The target, a DUF4160 domain-containing protein from Bacteroidota, poses a problem of mixed chemistry. At this site, hydrophobic side chains on and around a strand lie beside helices rich in lysine and glutamate, so a binder must accommodate both oily and charged surface. Here the binder is a 119-residue nanobody.

Target sequence: MPTLFIIFGLRFYFYADEHLPIHIHIENGDGRAKINIDPIKTVYNKGIKPQDIKKAIRIIETYQDEIIEKWNEFHGE

Starting nanobody: EVQLVESGGGLVKPGGSLRLSCAASGFTFPILIRFWFRQAPGKEREFVSAILTNGITFYADSVKGRFTISRDNAKNSLYLQMNSLRAEDTAVYYCVTMVNGRRLFENYWGQGTLVTVSS

The two are predicted to dock like this:
């Protein structure tokens, strides 16, 4: 499962078993979450603090196109 | 040939100020995030501040209100204005860039500049 980047102690990554809709996983010491990318929506949050989720959403909003590009490259289509 | 060169570190008394600079060159992929990290003796590297391509900034709680990150895109340079310095700010400060690399996002680290806050 490739790590896209780590920021604010949050690891942003893809699962190897990927399916639509396009999504990214995040995790830290407090927990993990899954966020759809198009549209951007939290699917679930298991333990990540609200302020950390807000930071994550801001990063995803800013780099949405780049994240989609990496999703497509990772899945080889 | 990617280079990140920090400067502006030095010895300063508590309550003082320093301005760090980082000149970037040799990047062929788009720079997405620019960071300052620091590492105090015997401790892990820790996040200090970041600035995104759209100008949004982030700060560690320990430096909010005292440090200001900024950039000059024409000079491909990053800055950190550090005010109200404390002994616990003593560390090597690193300029870090995240780029949109070929396969994944990639981080590049500078050599660091030492900041010592001491009476």
């Amino acid at each position: 499962m490739p790590t896209l980047f780590i920021i604010f102690g949050l690891r942003f990554y893809f699962y190897a078993d990927e399916h639509l809709p396009i999504h990214i996983h995040i995790e830290n010491g407090d927990g993990r979450a899954k966020i759809n990318i198009d549209p951007i929506k939290t699917v679930y949050n298991k333990g990540i603090k609200p302020q950390d989720i807000k930071k994550a959403i801001r990063i995803i909003e800013t780099y949405q196109d780049e994240i989609i590009e990496k999703w497509n490259e990772f899945h080889g289509e | 040939e990617v280079q990140l060169v920090e400067s502006g570190g030095g010895l300063v008394k508590p309550g003082g100020s320093l301005r760090l600079s980082c000149a970037a060159s040799g990047f062929t992929f788009p720079i997405l995030i620019r960071f300052w990290f620091r590492q105090a003796p015997g401790k892990e590297r820790e996040f200090v501040s970041a600035i995104l391509t759209n100008g949004i900034t982030f700060y560690a709680d320990s430096v909010k209100g005292r440090f200001t990150i900024s950039r000059d895109n024409a000079k491909n340079s990053l800055y950190l204005q550090m005010n109200s310095l404390r002994a616990e700010d003593t560390a090597v400060y690193y300029c870090v860039t995240m780029v949109n690399g070929r396969r994944l996002f990639e981080n590049y680290w500078g050599q660091g500049t030492l900041v010592t806050v001491s009476s």

All structures and binding effects here are computed estimates that await experimental confirmation. Numbering runs sequentially along each chain, with no antibody scheme. Substitutions are always in the binder, whose three binding loops are CDR1, CDR2 and CDR3, and each variant is built from and compared with the best design so far.

## Leu32 to Val, Phe105 to Tyr

Leu32 in CDR1 rests against target Tyr63 and Glu66, and Phe105 in CDR3 against target Leu4, Phe5, Glu66 and Lys70. Should valine and tyrosine here bind worse?

Result: Yes, far worse, by prediction. The variant has no reliable modelled position on the target, so neither its contacts nor the responsible substitution can be identified.

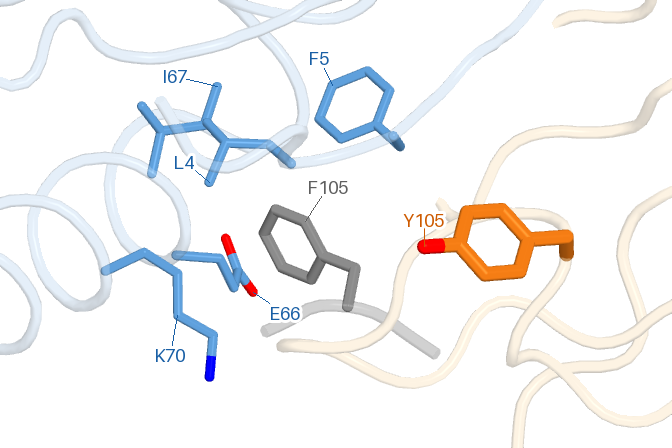
Phe105 to Tyr, overlaid on the earlier design's pose, with the old side chain gray, the new one orange, and target Leu4, Phe5, Glu66, Ile67 and Lys70 blue. Only one of the repeated predictions is pictured each time, with dashes for its possible hydrogen bonds; some don't hold up in repeat predictions, and the text doesn't count them.

## Arg102 to Lys

Arg102 in CDR3 only grazes target Lys70 and Glu73. Would lysine hurt the binder's grip?

Result: No, binding is expected to hold steady. Lysine keeps the charge and the same marginal contact, and is not carried forward.

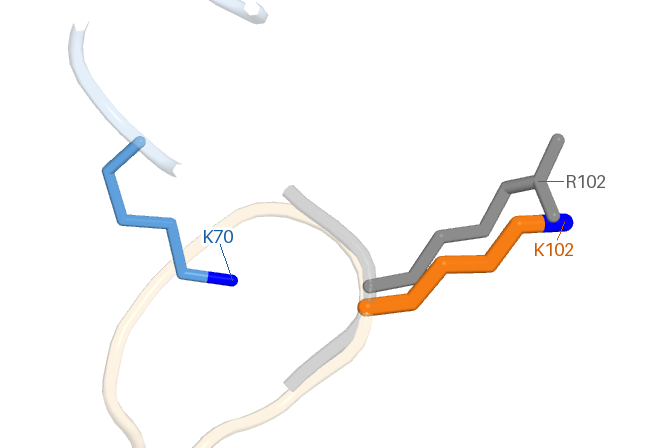
Arg102 to Lys beside target Lys70.

## Arg103 to Met

Neighboring Arg103 also just brushes target Lys70 and Glu73. With methionine here, how well does the nanobody bind?

Result: About as well as before, the model suggests, so arginine stays. Methionine is equally peripheral, and the charge seems dispensable.

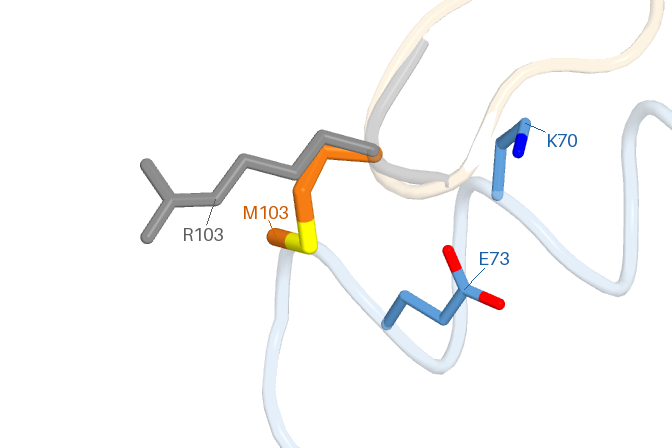
Arg103 to Met beside target Lys70 and Glu73.

## Asn100 to Asp, Leu104 to Gly

In CDR3, Asn100 hydrogen-bonds to target Glu69 and Lys70, while Leu104 skims target Pro2, Thr3, Leu4 and Lys70. Would this variant outcompete the best design so far?

Result: Plausibly not; they are predicted to be evenly matched, and neither substitution is kept. Asp100 forms a salt bridge with target Lys70 but sits near the negative Glu69, so attraction and repulsion may cancel. Gly104 hardly reaches the target.

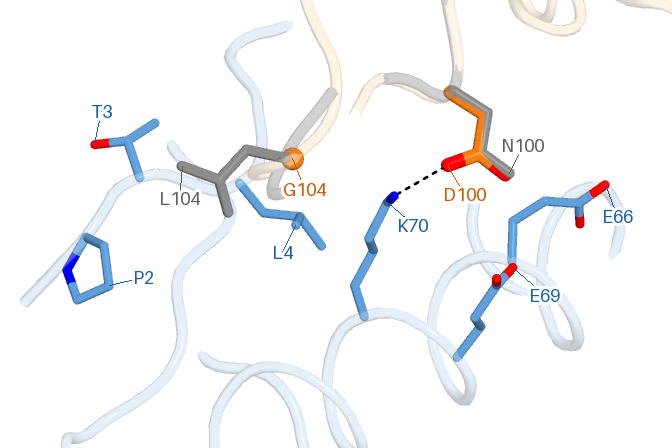
Asn100 to Asp and Leu104 to Gly, with target residues including Leu4, Glu69 and Lys70.

## Gly101 to Tyr, Phe105 to Ile

The Gly101 backbone hydrogen-bonds to target Lys70, and Phe105 spans the target's strand and helix. Does this variant retain, exceed or fall short of the current binding?

Result: It is predicted to fall far short. Tyr101 finds no stable contact, although the Arg102 backbone picks up target Lys70. Ile105 keeps target Leu4 and Phe5 but loses Glu66 and Lys70, and some contacts elsewhere disappear. Either substitution could be responsible.

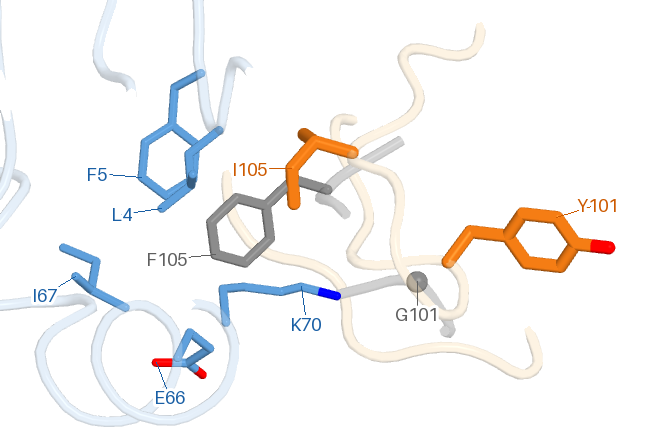
Phe105 to Ile and Gly101 to Tyr, with target Leu4, Phe5, Glu66, Ile67 and Lys70.

## Gly101 to Ser, Arg102 to Pro

Gly101 holds target Lys70 through its backbone, while Arg102 lies loosely by target Lys70 and Glu73. Do serine and proline do anything to binding?

Result: Yes, they strengthen predicted binding, making this the best design so far. The contacts are unchanged and do not explain the gain. Proline restricts backbone motion and may steady the loop, but the two substitutions arrive together.

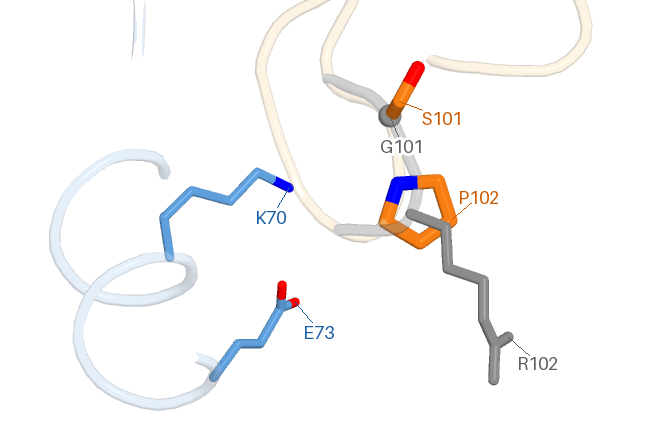
Arg102 to Pro and Gly101 to Ser, with target Lys70 and Glu73.

## Ser101 to Leu

The newly adopted Ser101 also bonds to target Lys70 through its backbone. Should leucine bind worse?

Result: No, the prediction is about the same, and serine stays. Binder Asn100 loses its hydrogen bond to target Glu69, but Leu101 keeps the backbone bond, which presumably explains the tolerance.

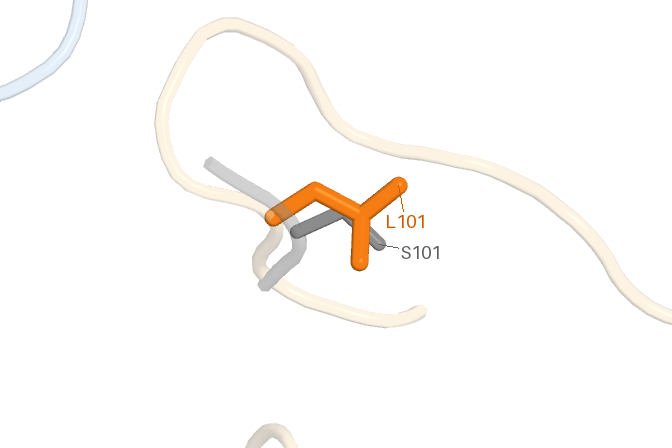
Ser101 to Leu, with no target residue near enough to draw.

## Arg103 to His

Arg103 remains at the fringe of target Lys70 and Glu73. Would histidine loosen the binder's hold?

Result: No, computed binding holds steady, and arginine stays. Histidine makes similarly slight contact, and an added contact between binder Phe105 and target Ile67 brings no evident benefit.

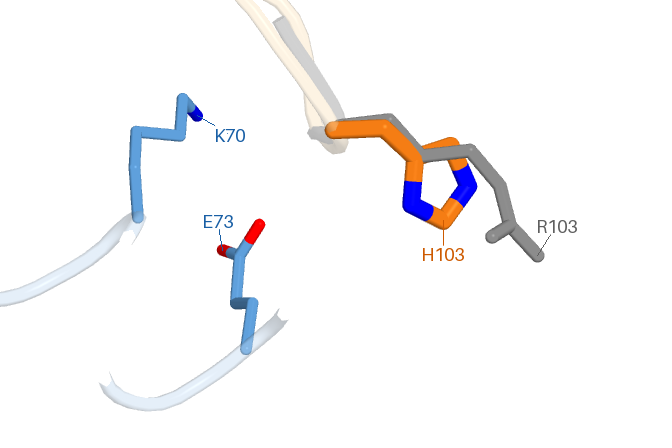
Arg103 to His beside target Lys70 and Glu73.

## Leu32 to Phe

Leu32 lies against target Tyr63 and Glu66, with a backbone hydrogen bond to that tyrosine. How well does the design bind with phenylalanine instead?

Result: Much less well, according to the prediction. Phe32 keeps both interactions with target Tyr63 but trades Glu66 for Phe5. The larger ring may fit poorly where leucine sits comfortably.

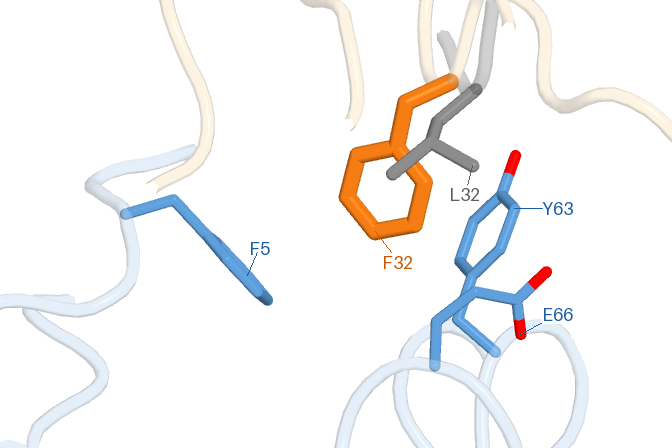
Leu32 to Phe among target Phe5, Tyr63 and Glu66.

## Ser101 to Gly, Leu104 to Gly

Ser101 has its backbone bond to target Lys70, and Leu104 lightly brushes target Thr3, Leu4 and Lys70. Would two glycines outcompete the best design so far?

Result: Plausibly not; the modelled designs look evenly matched, so neither glycine is kept. The backbone bond survives and Gly104 stays peripheral. This hints that Pro102 matters more than Ser101, without isolating it.

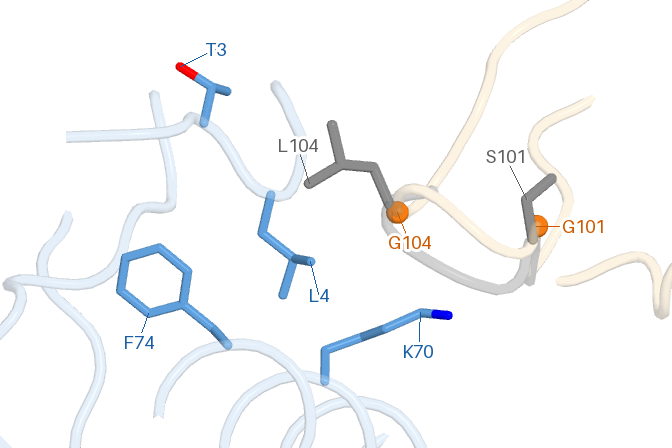
Leu104 to Gly and Ser101 to Gly, with target Thr3, Leu4, Lys70 and Phe74.

## Pro30 to Ser, Thr53 to Arg

Pro30 in CDR1 has no lasting target contact, while Thr53 in CDR2 touches and hydrogen-bonds to target Tyr63. Does this variant match, exceed or fall short of the current binding?

Result: It is predicted to exceed it, and both substitutions are carried forward. Arg53 keeps the packing and backbone bond to target Tyr63, and adds a hydrogen bond to the target's Thr62 backbone and a salt bridge with its Glu66. Arginine's reach and charge are the likely explanation, though Ser30, still out of contact, could contribute indirectly.

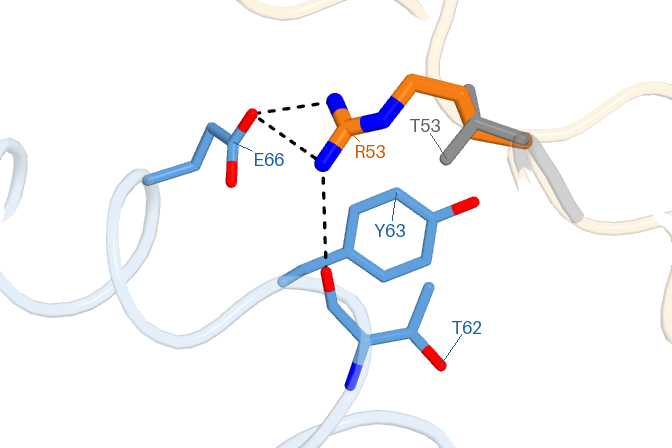
Thr53 to Arg with target Thr62, Tyr63 and Glu66.

## Phe35 to Met

Phe35 in CDR1 leans on target Ile7. Does methionine make any difference?

Result: Yes, computed binding improves, and this becomes the best design so far. Met35 still meets target Ile7, and binder Ile33 regains contact with it, while binder Ile56 loses target Arg58. A flexible side chain may let this hydrophobic patch settle more snugly.

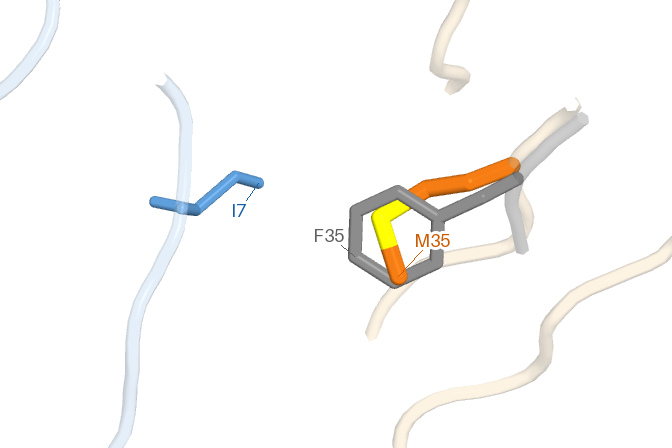
Phe35 to Met beside target Ile7.

## Leu52 to Glu

Leu52 in CDR2 nestles against target Ile59, Thr62 and Tyr63. Should glutamate bind worse?

Result: Yes, it is expected to bind far worse. Glu52 hydrogen-bonds to target Thr62 but leaves Ile59, and binder Asn54 loses its hold on that threonine. Placing a charge against this largely nonpolar patch probably costs more than one hydrogen bond repays.

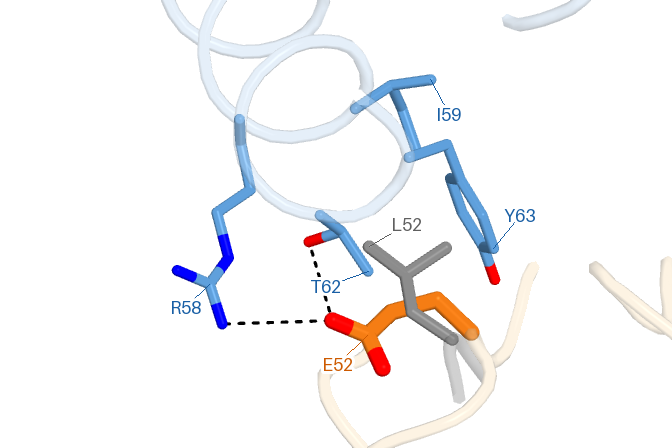
Leu52 to Glu with target Arg58, Ile59, Thr62 and Tyr63.

## Phe105 to Tyr

Phe105 now contacts target Phe5, Glu66, Ile67 and Lys70, and shares a backbone-to-backbone hydrogen bond with target Leu4. Would tyrosine alone hurt the grip?

Result: Yes, predicted binding weakens sharply. Tyr105 hydrogen-bonds to the backbone of target Glu66 and Ile67 but no longer packs against them, and the bond to target Leu4 gives way to simple contact. Accommodating the hydroxyl seems to shift the ring.

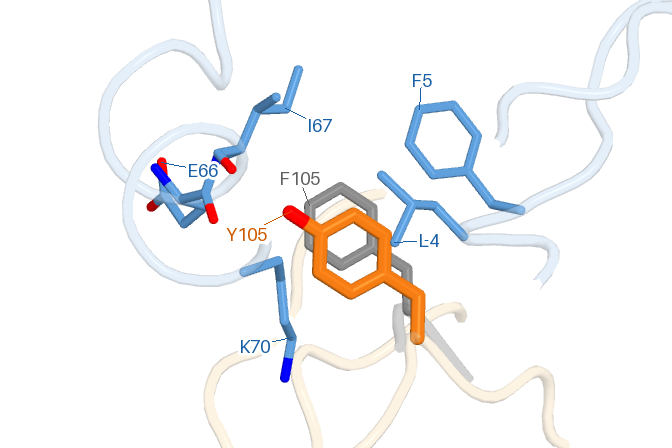
Phe105 to Tyr among target Leu4, Phe5, Glu66, Ile67 and Lys70.

## Arg53 to Ser, Leu104 to Gly

Arg53 engages target Thr62, Tyr63 and Glu66, and Leu104 now rests on target Leu4. With both shortened, how well does the nanobody bind?

Result: Less well, the model suggests. Ser53 keeps only target Tyr63, and Gly104 makes little contact. Since Gly104 appears in two earlier neutral variants, losing arginine's salt bridge and hydrogen bond is the likelier cause.

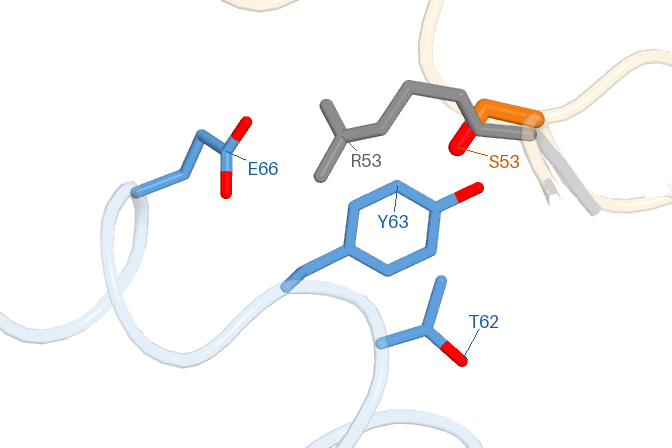
Arg53 to Ser with target Thr62, Tyr63 and Glu66.

## Phe105 to Met

Phe105 links the target's strand at Leu4 and Phe5 to its helix at Glu66, Ile67 and Lys70. Would a methionine variant outcompete the best design so far?

Result: No, it is predicted to lose. Met105 keeps all these partners and the backbone bond, so lost contacts do not explain it. A flat, rigid ring may fill the space better than a flexible chain.

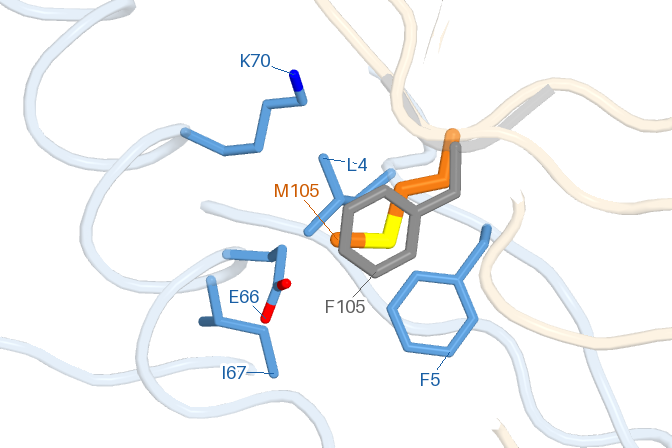
Phe105 to Met among target Leu4, Phe5, Glu66, Ile67 and Lys70.

## Arg53 to Thr, Asn100 to Leu

Arg53 bonds to target Thr62, Tyr63 and Glu66, while Asn100 touches target Glu66 and hydrogen-bonds to Glu69 and Lys70. Does this variant retain, exceed or fall short of the current binding?

Result: Its computed binding falls far short. Thr53 keeps only target Tyr63, and Leu100 touches target Glu66 and Lys70 without hydrogen bonds. Binder Phe105 also loses its backbone bond to target Leu4. The combined loss of polar interactions probably matters, though each substitution's share is unknown.

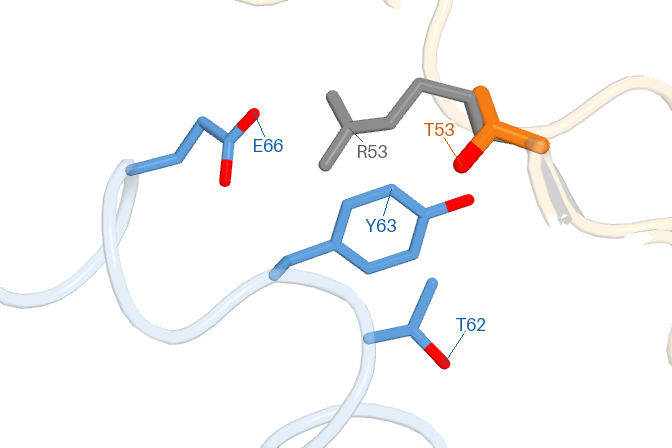
Arg53 to Thr with target Thr62, Tyr63 and Glu66.

## What this target wants

The best design overall carries Pro30 to Ser, Phe35 to Met, Thr53 to Arg, Gly101 to Ser and Arg102 to Pro. It is predicted to bind far better than the start, with a confidently modelled interface.

Final nanobody: EVQLVESGGGLVKPGGSLRLSCAASGFTFSILIRMWFRQAPGKEREFVSAILRNGITFYADSVKGRFTISRDNAKNSLYLQMNSLRAEDTAVYYCVTMVNSPRLFENYWGQGTLVTVSS

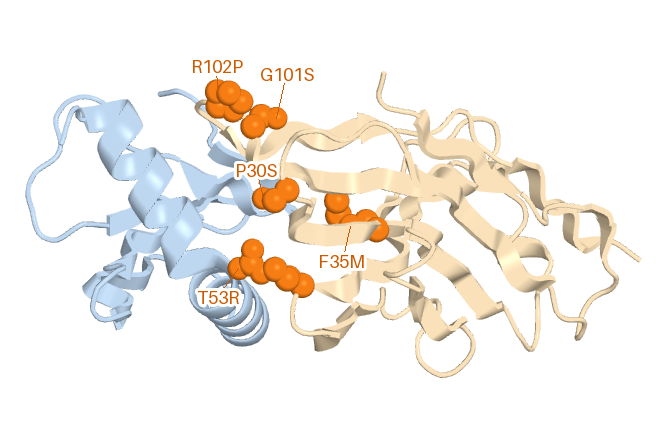
The final complex, with the target pale blue, the binder pale orange and side chains that differ from the start as orange spheres.

The predictions favor closely fitted hydrophobic side chains on the binder: Phe105 between the target's strand and helix, Leu32 and Leu52 around target Tyr63, and Met35 on target Ile7. Binder Ile33, Phe47, Phe58 and Met98 add packing but are untested.

Around these, they favor polar partners for the target's charges: Arg53 for target Glu66, and a residue such as Asn100 for target Lys70. Binder Ser101 and Pro102 are favored as a pair, while positions 103 and 104 appear tolerant. The changes to avoid are a negative charge at binder position 52, a bulky ring at 32, a short side chain at 53, and replacement of Phe105, even by something as similar as tyrosine.